The target is an ArsR family transcriptional regulator from Thermodesulfobacteriota. Its site is mostly helical, combining hydrophobic patches, several arginines and a few acidic residues.

Target sequence: MKQQKDRCDCRIIHDDEVQEARLRALDDLVTEDLCQTFKALGDISRLKILWALEHQEMCVCDLAALLEITESAVSHQLRLLRTLRLVKNRRAGTILYYCLADDHVSQLVRIALEHIEEYGVRNNNSNKGKILKI

Starting minibinder, 91 residues: PPPPRETMVEIARDRARDLLDRADGGDEDVFDEIIERALEEGAEELAGRFPTEEGRREAYHILRRVMLEVLMEEADDDDDDDDDAAAHHHH

In silico complex, binder last:
Amino acid sequence: MKQQKDRCDCRIIHDDEVQEARLRALDDLVTEDLCQTFKALGDISRLKILWALEHQEMCVCDLAALLEITESAVSHQLRLLRTLRLVKNRRAGTILYYCLADDHVSQLVRIALEHIEEYGVRNNNSNKGKILKI
Amino acid sequence: PPPPRETMVEIARDRARDLLDRADGGDEDVFDEIIERALEEGAEELAGRFPTEEGRREAYHILRRVMLEVLMEEADDDDDDDDDAAAHHHH
């Protein structure tokens, strides 16, 4: 009874399980890219933009009106989101319309929302009226 | 020996801000093409300062990751949490 009685003297490290996990680990560059994507998603303004674009294409002016911020601020958000390939644009005359980059982005947002709905928080989806429970 | 990664990241940060400043005010629908071209040119320039055989690809990756960090800082500066508190005091 030498040291910390409430701590194990032997380290419970299962070396073969750790080595198997290392063999399956993501490449560091892939992990860094994934991390940047989740950091970008961890913002209220960017989530509002992505959710709005889930339902329709929108130009910068309309997004600025929706978020109640300047067009410059929206443009900065959209540059980041485009560079991460979360949104894309198309030109229609003099107007640039934005939408989600692909179905993977839509699925990512919807899956995260479904997880949150298990906790009983009311979903802001206007055509469903779902109630999210805690 | 090649310079430390931290030195390379710092040089890439300064380069990324310069590239974004030059792309600012351009046409938004070609912004991505301008940025990609600038990343390739910047990576070539950085690779020449760091004599490694894999330098260009490594420089490109570092420069791109740093550029994303700068873009995120610019996006977040418009939503600074201290500005939200200050906005209640100043508006």
């Amino acid at each position: 009874m030498k040291q910390q009685k409430d701590r194990c003297d032997c380290r419970i490290i299962h070396d073969d399980e750790v080595q198997e996990a290392r063999l399956r680990a993501l490449d560091d560059l892939v992990t860094e890219d994934l991390c940047q994507t989740f950091k970008a998603l961890g913002d209220i303004s960017r989530l509002k933009i992505l959710w709005a674009l889930e339902h329709q294409e929108m130009c910068v002016c309309d997004l600025a009106a929706l978020l109640e911020i300047t067009e410059s601020a929206v443009s900065h958000q959209l540059r980041l989101l485009r560079t991460l390939r979360l949104v894309k644009n198309r030109r229609a005359g003099t107007i640039l319309y934005y939408c989600l980059a692909d179905d993977h982005v839509s699925q990512l947002v919807r899956i995260a929302l479904e997880h949150i709905e298990e906790y009983g928080v009311r979903n802001n989806n206007s055509n469903k009226g779902k109630i999210l429970k805690i | 020996p090649p310079p430390p990664r931290e030195t390379m990241v710092e040089i890439a940060r300064d380069r990324a801000r310069d590239l974004l400043d030059r792309a600012d005010g351009g046409d938004e629908d070609v912004f991505d093409e301008i940025i990609e071209r600038a990343l390739e040119e910047g990576a070539e320039e950085l690779a020449g300062r760091f004599p490694t055989e894999e330098g260009r690809r490594e420089a490109y990756h570092i420069l791109r990751r740093v550029m994303l960090e700068v873009l995120m800082e610019e996006a977040d500066d418009d939503d600074d949490d201290d500005d939200d508190a200050a906005a209640h005091h100043h508006h």

An acidic binder loop and the second helix face target Arg79, Arg82 and Arg91, while the third helix lies across target Gln36, Leu80 and Thr83. Each round mutates the current lead, the best binder so far. All structures and binding effects here are computed predictions, not laboratory measurements.

Is E28L+D29E+R64Y a neutral change as far as binding goes?

No, it is predicted to be detrimental. Binder Leu28 packs against target Arg79 and Tyr98 but cannot make the glutamate's salt bridges to Arg79 and Arg82. That may be the main cost, since binder Glu29 and Tyr64 keep their predecessors' contacts.

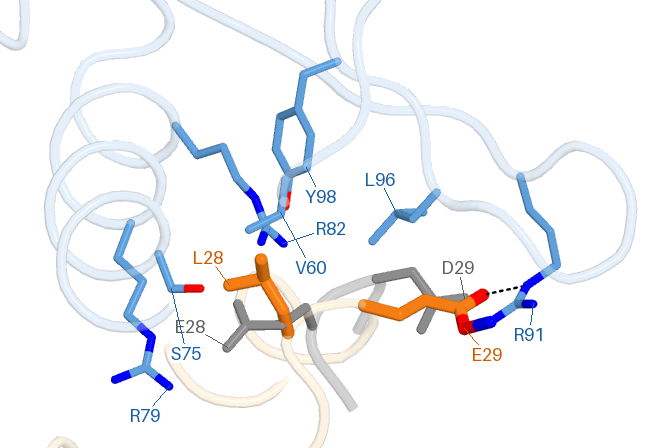
E28L+D29E near target Arg79, Arg82 and Arg91, with old side chains gray, new ones orange and target residues blue. Here and below, any dashes link polar atoms that lie close in one sampled model; the discussion ignores those that don't recur across predictions.

If the binder carried R65L+L68V+D76N, would its binding get stronger?

Yes, the prediction is stronger binding, and this becomes the current lead. Binder Asn76 trades a salt bridge with target Arg46 for a hydrogen bond, plausibly relieving repulsion from target Asp43. Binder Leu65 still packs against target Glu32 and Gln36, while binder Arg5 takes over the Glu32 salt bridge. The smaller Val68 loses only target Thr83.

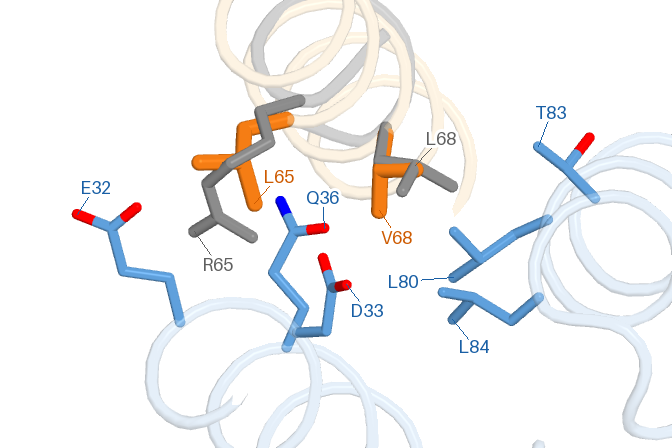
R65L+L68V beside target Glu32, Gln36 and Leu84.

Is the R5L+D29E+F31A variant better, worse or the same as the current lead?

Worse, as modelled. The binder loses Arg5's salt bridge to target Glu32, and Ala31 hardly reaches target Arg79, where the phenyl ring rested. Either loss could matter; binder Glu29 still pairs with target Arg91.

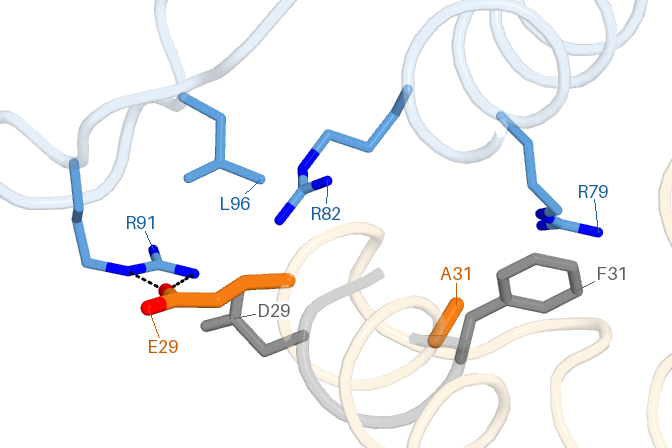
D29E+F31A with target Arg79, Arg91 and Leu96.

Is binding impaired by D32Q+H61I+A75H?

Yes, predicted binding falls sharply. Binder Gln32 gives up the salt bridge to target Arg82, and Ile61 the hydrogen bond to target Glu32. The bulkier His75 adds contacts with target His76 and Gln77, but binder Arg64 and Asn76 lose their hydrogen bonds, suggesting a less well seated helix.

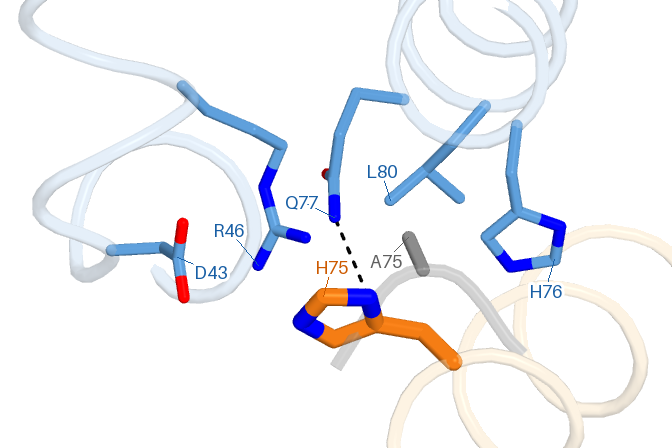
A75H beside target His76 and Gln77.

Is E28Q+F31Q neutral for binding?

No, it is computed to be harmful. Binder Gln28 hydrogen-bonds to target Arg82 in place of two salt bridges, and Gln31 only grazes target Arg79. New salt bridges elsewhere apparently do not make up for the missing charge and ring.

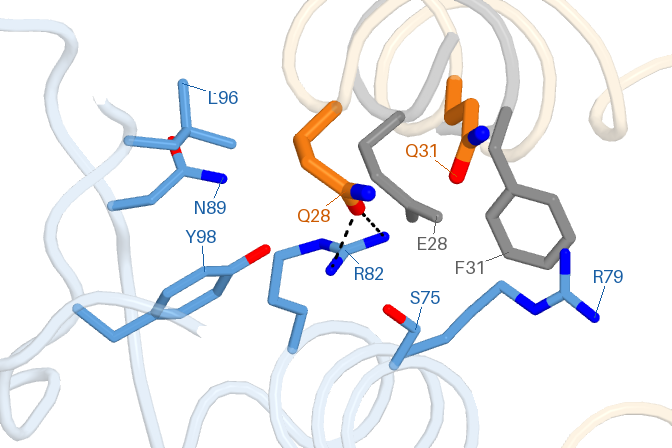
E28Q+F31Q near target Arg79, Arg82 and Leu96.

Would binding strengthen if the binder carried D80A+D82S?

No, it is expected to stay about the same, so the current lead stands. Neither third-helix position holds a steady contact with the target before or after.

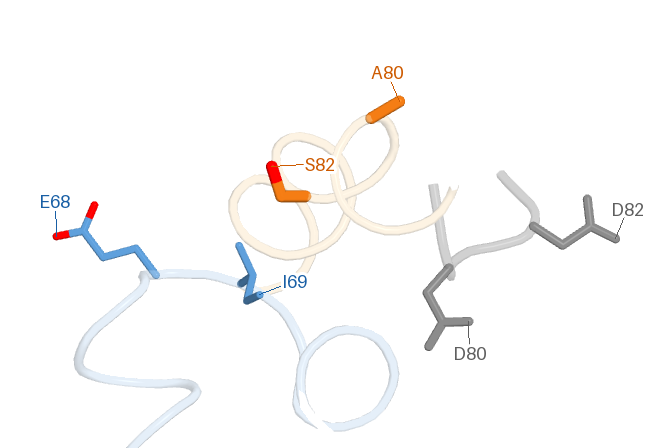
D80A+D82S near target Glu68 and Ile69, with the old binder overlaid on the new pose.

Does D79V+D82S bind better than, worse than or the same as the current lead?

About the same in the prediction, and it is not kept. Neither aspartate has a steady partner here; binder Val79 just brushes target Gln77, and Ser82 finds no partner.

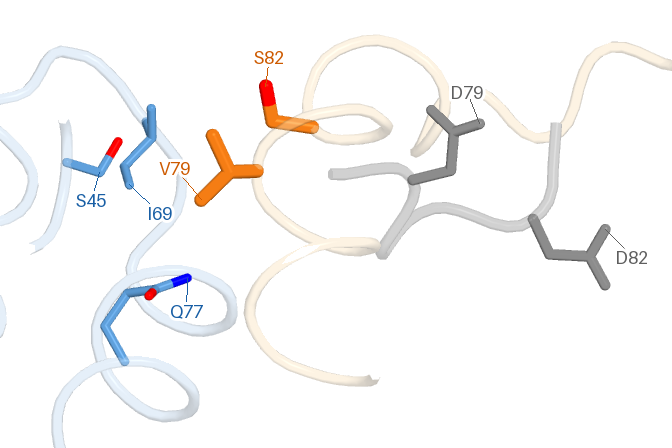
D79V+D82S near target Ser45, Ile69 and Gln77, with the old binder overlaid.

Does G26I+D79V+D83L impair binding?

Not at all; predicted binding improves, making this the current lead. None of these positions had a steady contact. Now binder Ile26, in the loop, skims target Arg79, Val79 makes glancing contacts and Leu83 makes none that last. Elsewhere, binder Glu74 meets target His76 and binder Asp82 hydrogen-bonds to the backbone of target Thr70, so the benefit may be indirect.

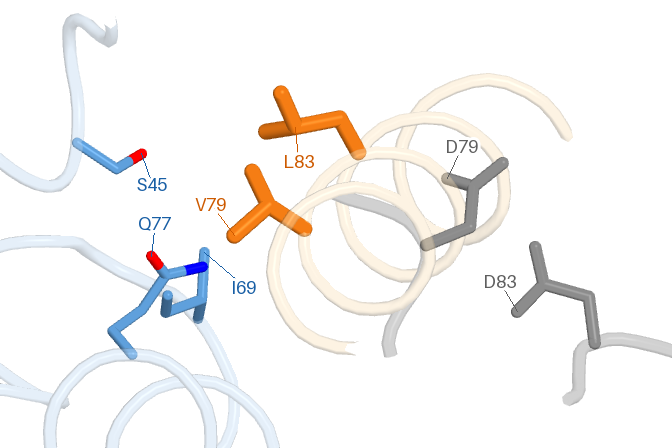
D79V+D83L near target Ser45, Ile69 and Gln77, with the old binder overlaid.

As far as binding goes, is D29E+R64H neutral?

Yes, neutral as modelled, and it is not adopted. Binder Glu29 preserves the salt bridge to target Arg91, and His64 the hydrogen bond to target Thr83's backbone. The replacements seem to do the same jobs.

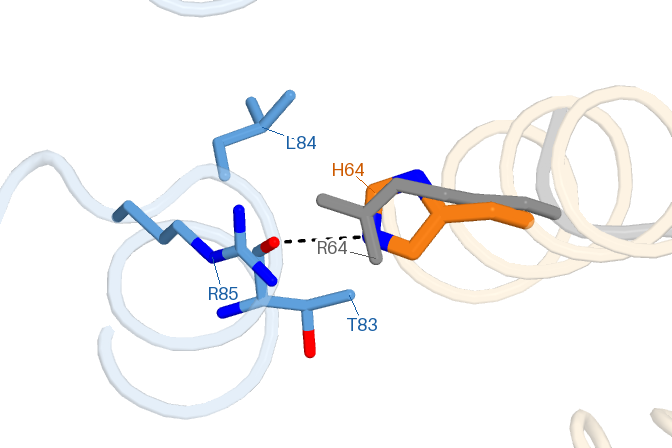
R64H beside target Thr83, Leu84 and Arg85.

With V68H+E74N+D78Y, would the binder hold on more strongly?

No, it is predicted to weaken instead. Binder His68 adds a hydrogen bond to target Gln36, but Asn74 nearly lets go of target His76 and Tyr78 loses the hydrogen bond to it. Binder Arg64 and Leu71 also lose contacts, perhaps because histidine fits poorly between them.

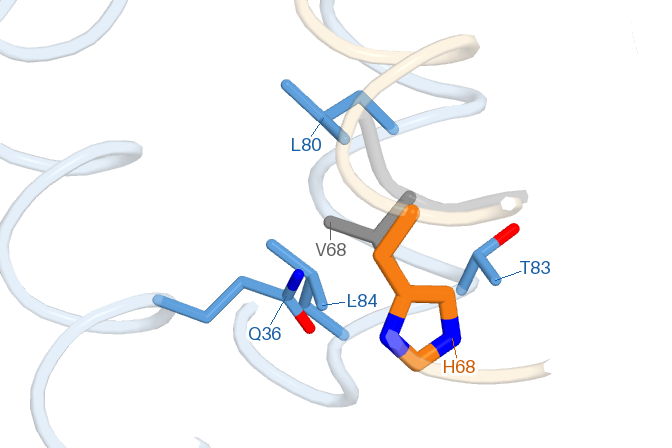
V68H among target Gln36, Leu80, Thr83 and Leu84.

Is A43L+L65R+D82S better, worse or the same for binding?

Worse, by prediction. Binder Arg65 regains its salt bridge to target Glu32, and Leu43 stays off the interface. Binder Asp82 now makes two hydrogen bonds to target Thr70, and serine keeps only the backbone one. That could explain a cost absent from earlier rounds, when this position was unengaged.

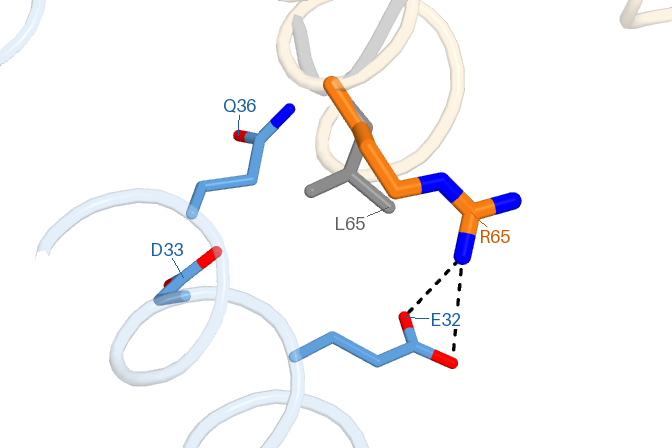
L65R beside target Glu32, Asp33 and Gln36.

Is binding hurt by E28W+D32E+V79S?

Yes, severely in the model. Binder Trp28 rests against target Arg82 and Arg85 without either former salt bridge, and binder Glu32 pairs with target Arg85 instead of Arg82. Binder Asp29 also loses target Arg91. A new hydrogen bond from binder Ser79 to target Ser45 seems small compensation for this disrupted charge network.

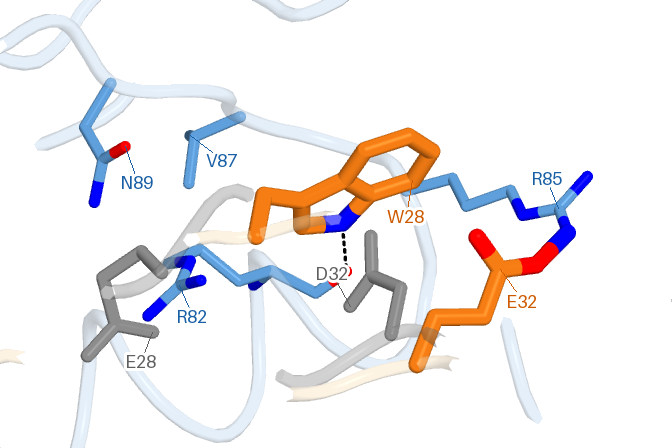
E28W+D32E near target Arg82 and Arg85, with the old binder overlaid.

Is E58Y+D78A a neutral change?

No, it is predicted to be beneficial and becomes the current lead. Binder Tyr58 packs against target Leu29, where glutamate had no steady contact. Binder Ala78 still nestles against target Ala73 and His76, though without the hydrogen bond. Added hydrophobic contact may explain the gain, but neither mutation is tested alone.

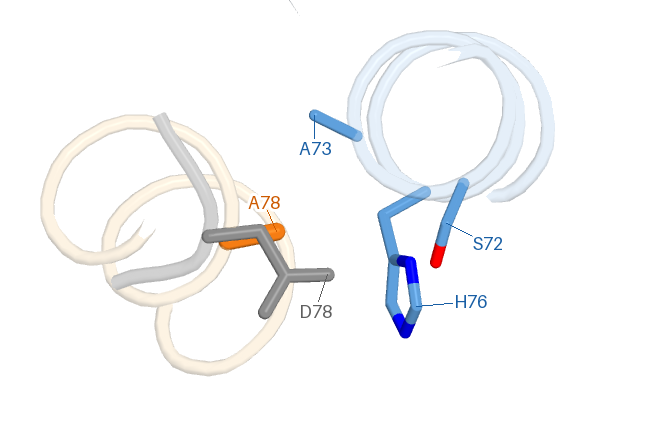
D78A beside target Ser72, Ala73 and His76.

If the binder carried D29N+N76Q+D82L, would it bind more tightly?

No, computed binding weakens. Binder Asn29 exchanges the salt bridge with target Arg91 for a hydrogen bond to Asn89, and binder Gln76 loses target Arg46. Binder Leu82 still touches target Ile69 and Thr70 but forfeits both hydrogen bonds. Any of these polar losses could contribute.

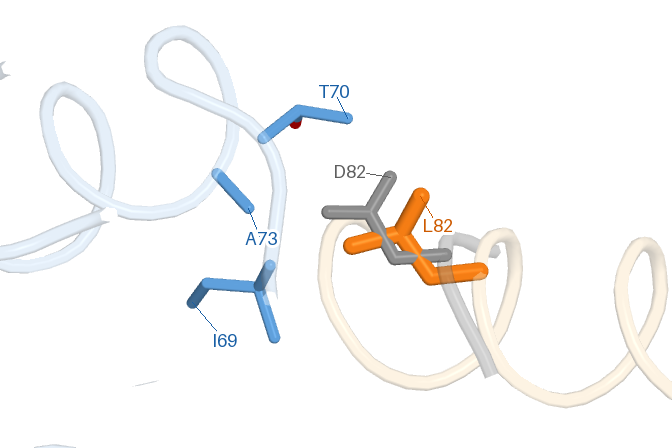
D82L beside target Ile69 and Thr70.

How does E28A+E69P+V79I compare with the current lead: better, worse or the same?

Far worse in predicted binding. Binder Ala28 loses the salt bridges to target Arg79 and Arg82. Binder Pro69 packs against target Gln36, but proline lacks a backbone NH and may distort the helix. Binder Ile79 makes firmer contact with target Ser45 and Gln77, without rescuing the variant.

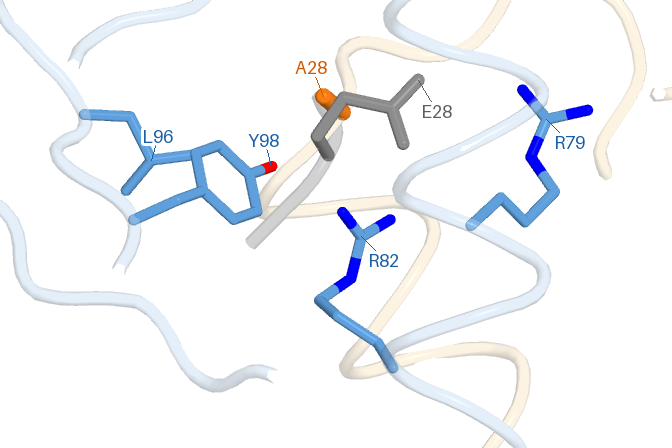
E28A near target Arg79, Arg82 and Tyr98.

Is binding impaired by F31Y+R64Q+L65D?

Yes, the predicted loss is large. Binder Asp65 puts a negative charge beside target Glu32 and Asp33, probably causing repulsion that leucine avoids. Binder Gln64 drops the hydrogen bond to target Thr83, while Tyr31 preserves the packing against target Arg79.

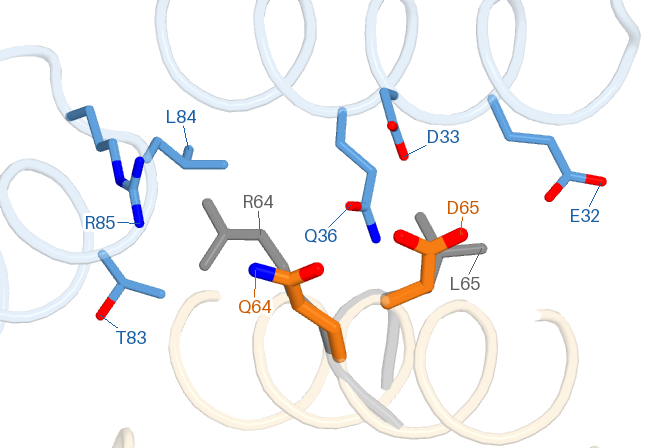
R64Q+L65D near target Glu32, Asp33 and Thr83.

Does L71R+V79I+D82E leave binding unchanged?

No, it is modelled as strongly detrimental. Binder Arg71 keeps target Thr83 but loses Leu80, and a charge probably suits that hydrophobic spot poorly. Binder Ile79 again packs more firmly, and Glu82 retains both hydrogen bonds to target Thr70, leaving L71R the likeliest, though unproven, cause.

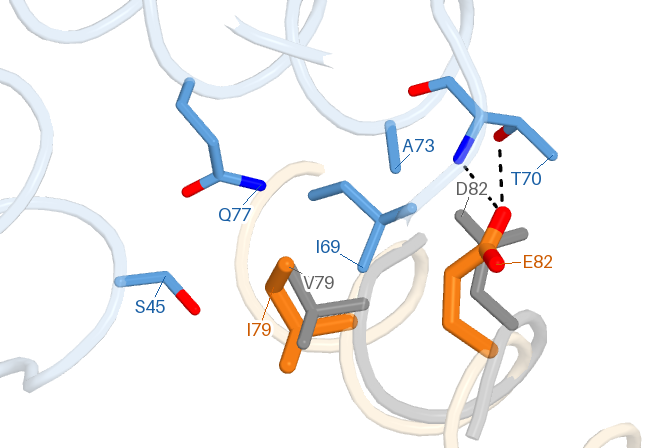
V79I+D82E near target Ser45, Thr70 and Gln77.

Would D29Y+F31Q+V68H make binding stronger?

No, it is expected to weaken. Binder Tyr29 packs against target Arg91 without a salt bridge, and Gln31 leaves target Arg79 to hydrogen-bond with Arg82. Binder Glu28 loses Arg79 too. These losses appear to outweigh binder His68's new hydrogen bonds to target Gln36 and Thr83.

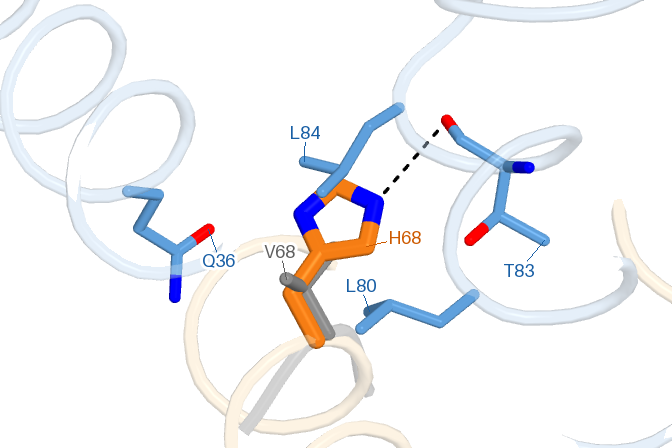
V68H beside target Gln36, Thr83 and Leu84.

Which design comes out best?

The one combining R65L+L68V+D76N, G26I+D79V+D83L and E58Y+D78A. It is predicted to bind far better than the start, with a confidently modelled interface.

Its sequence: PPPPRETMVEIARDRARDLLDRADGIDEDVFDEIIERALEEGAEELAGRFPTEEGRRYAYHILRLVMVEVLMEEANDAVDDDLDAAAHHHH

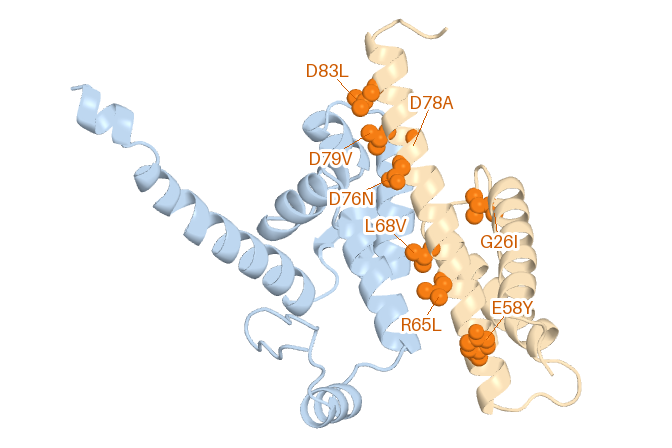
The whole final complex, target pale blue and binder pale orange, with side chains that differ from the start as orange spheres.

What does this target want from a binder?

Because mutations come in groups, preferences at single positions are inferences. The predictions favor acidic binder residues at 27, 28, 29 and 32 facing target Arg79, Arg82 and Arg91, with an aromatic ring at binder position 31. Every variant that removes the charge at 28, 29 or 32 fares worse.

Along the binder's third helix, they favor hydrophobic packing from Tyr58, Leu65, Val68, Leu71 and Met72, with small alanines at 75 and 78. Polar links complete the interface: binder Arg5 and His61 to target Glu32, a hydrogen-bond donor at 64 to target Thr83, neutral Asn76 to target Arg46, and Asp82 to target Thr70.

They disfavor an acid at binder position 65, a charge at 71, histidine at 68 or 75, and proline within the helix. Extra contacts generally fail to offset a broken salt-bridge network around the target's arginines.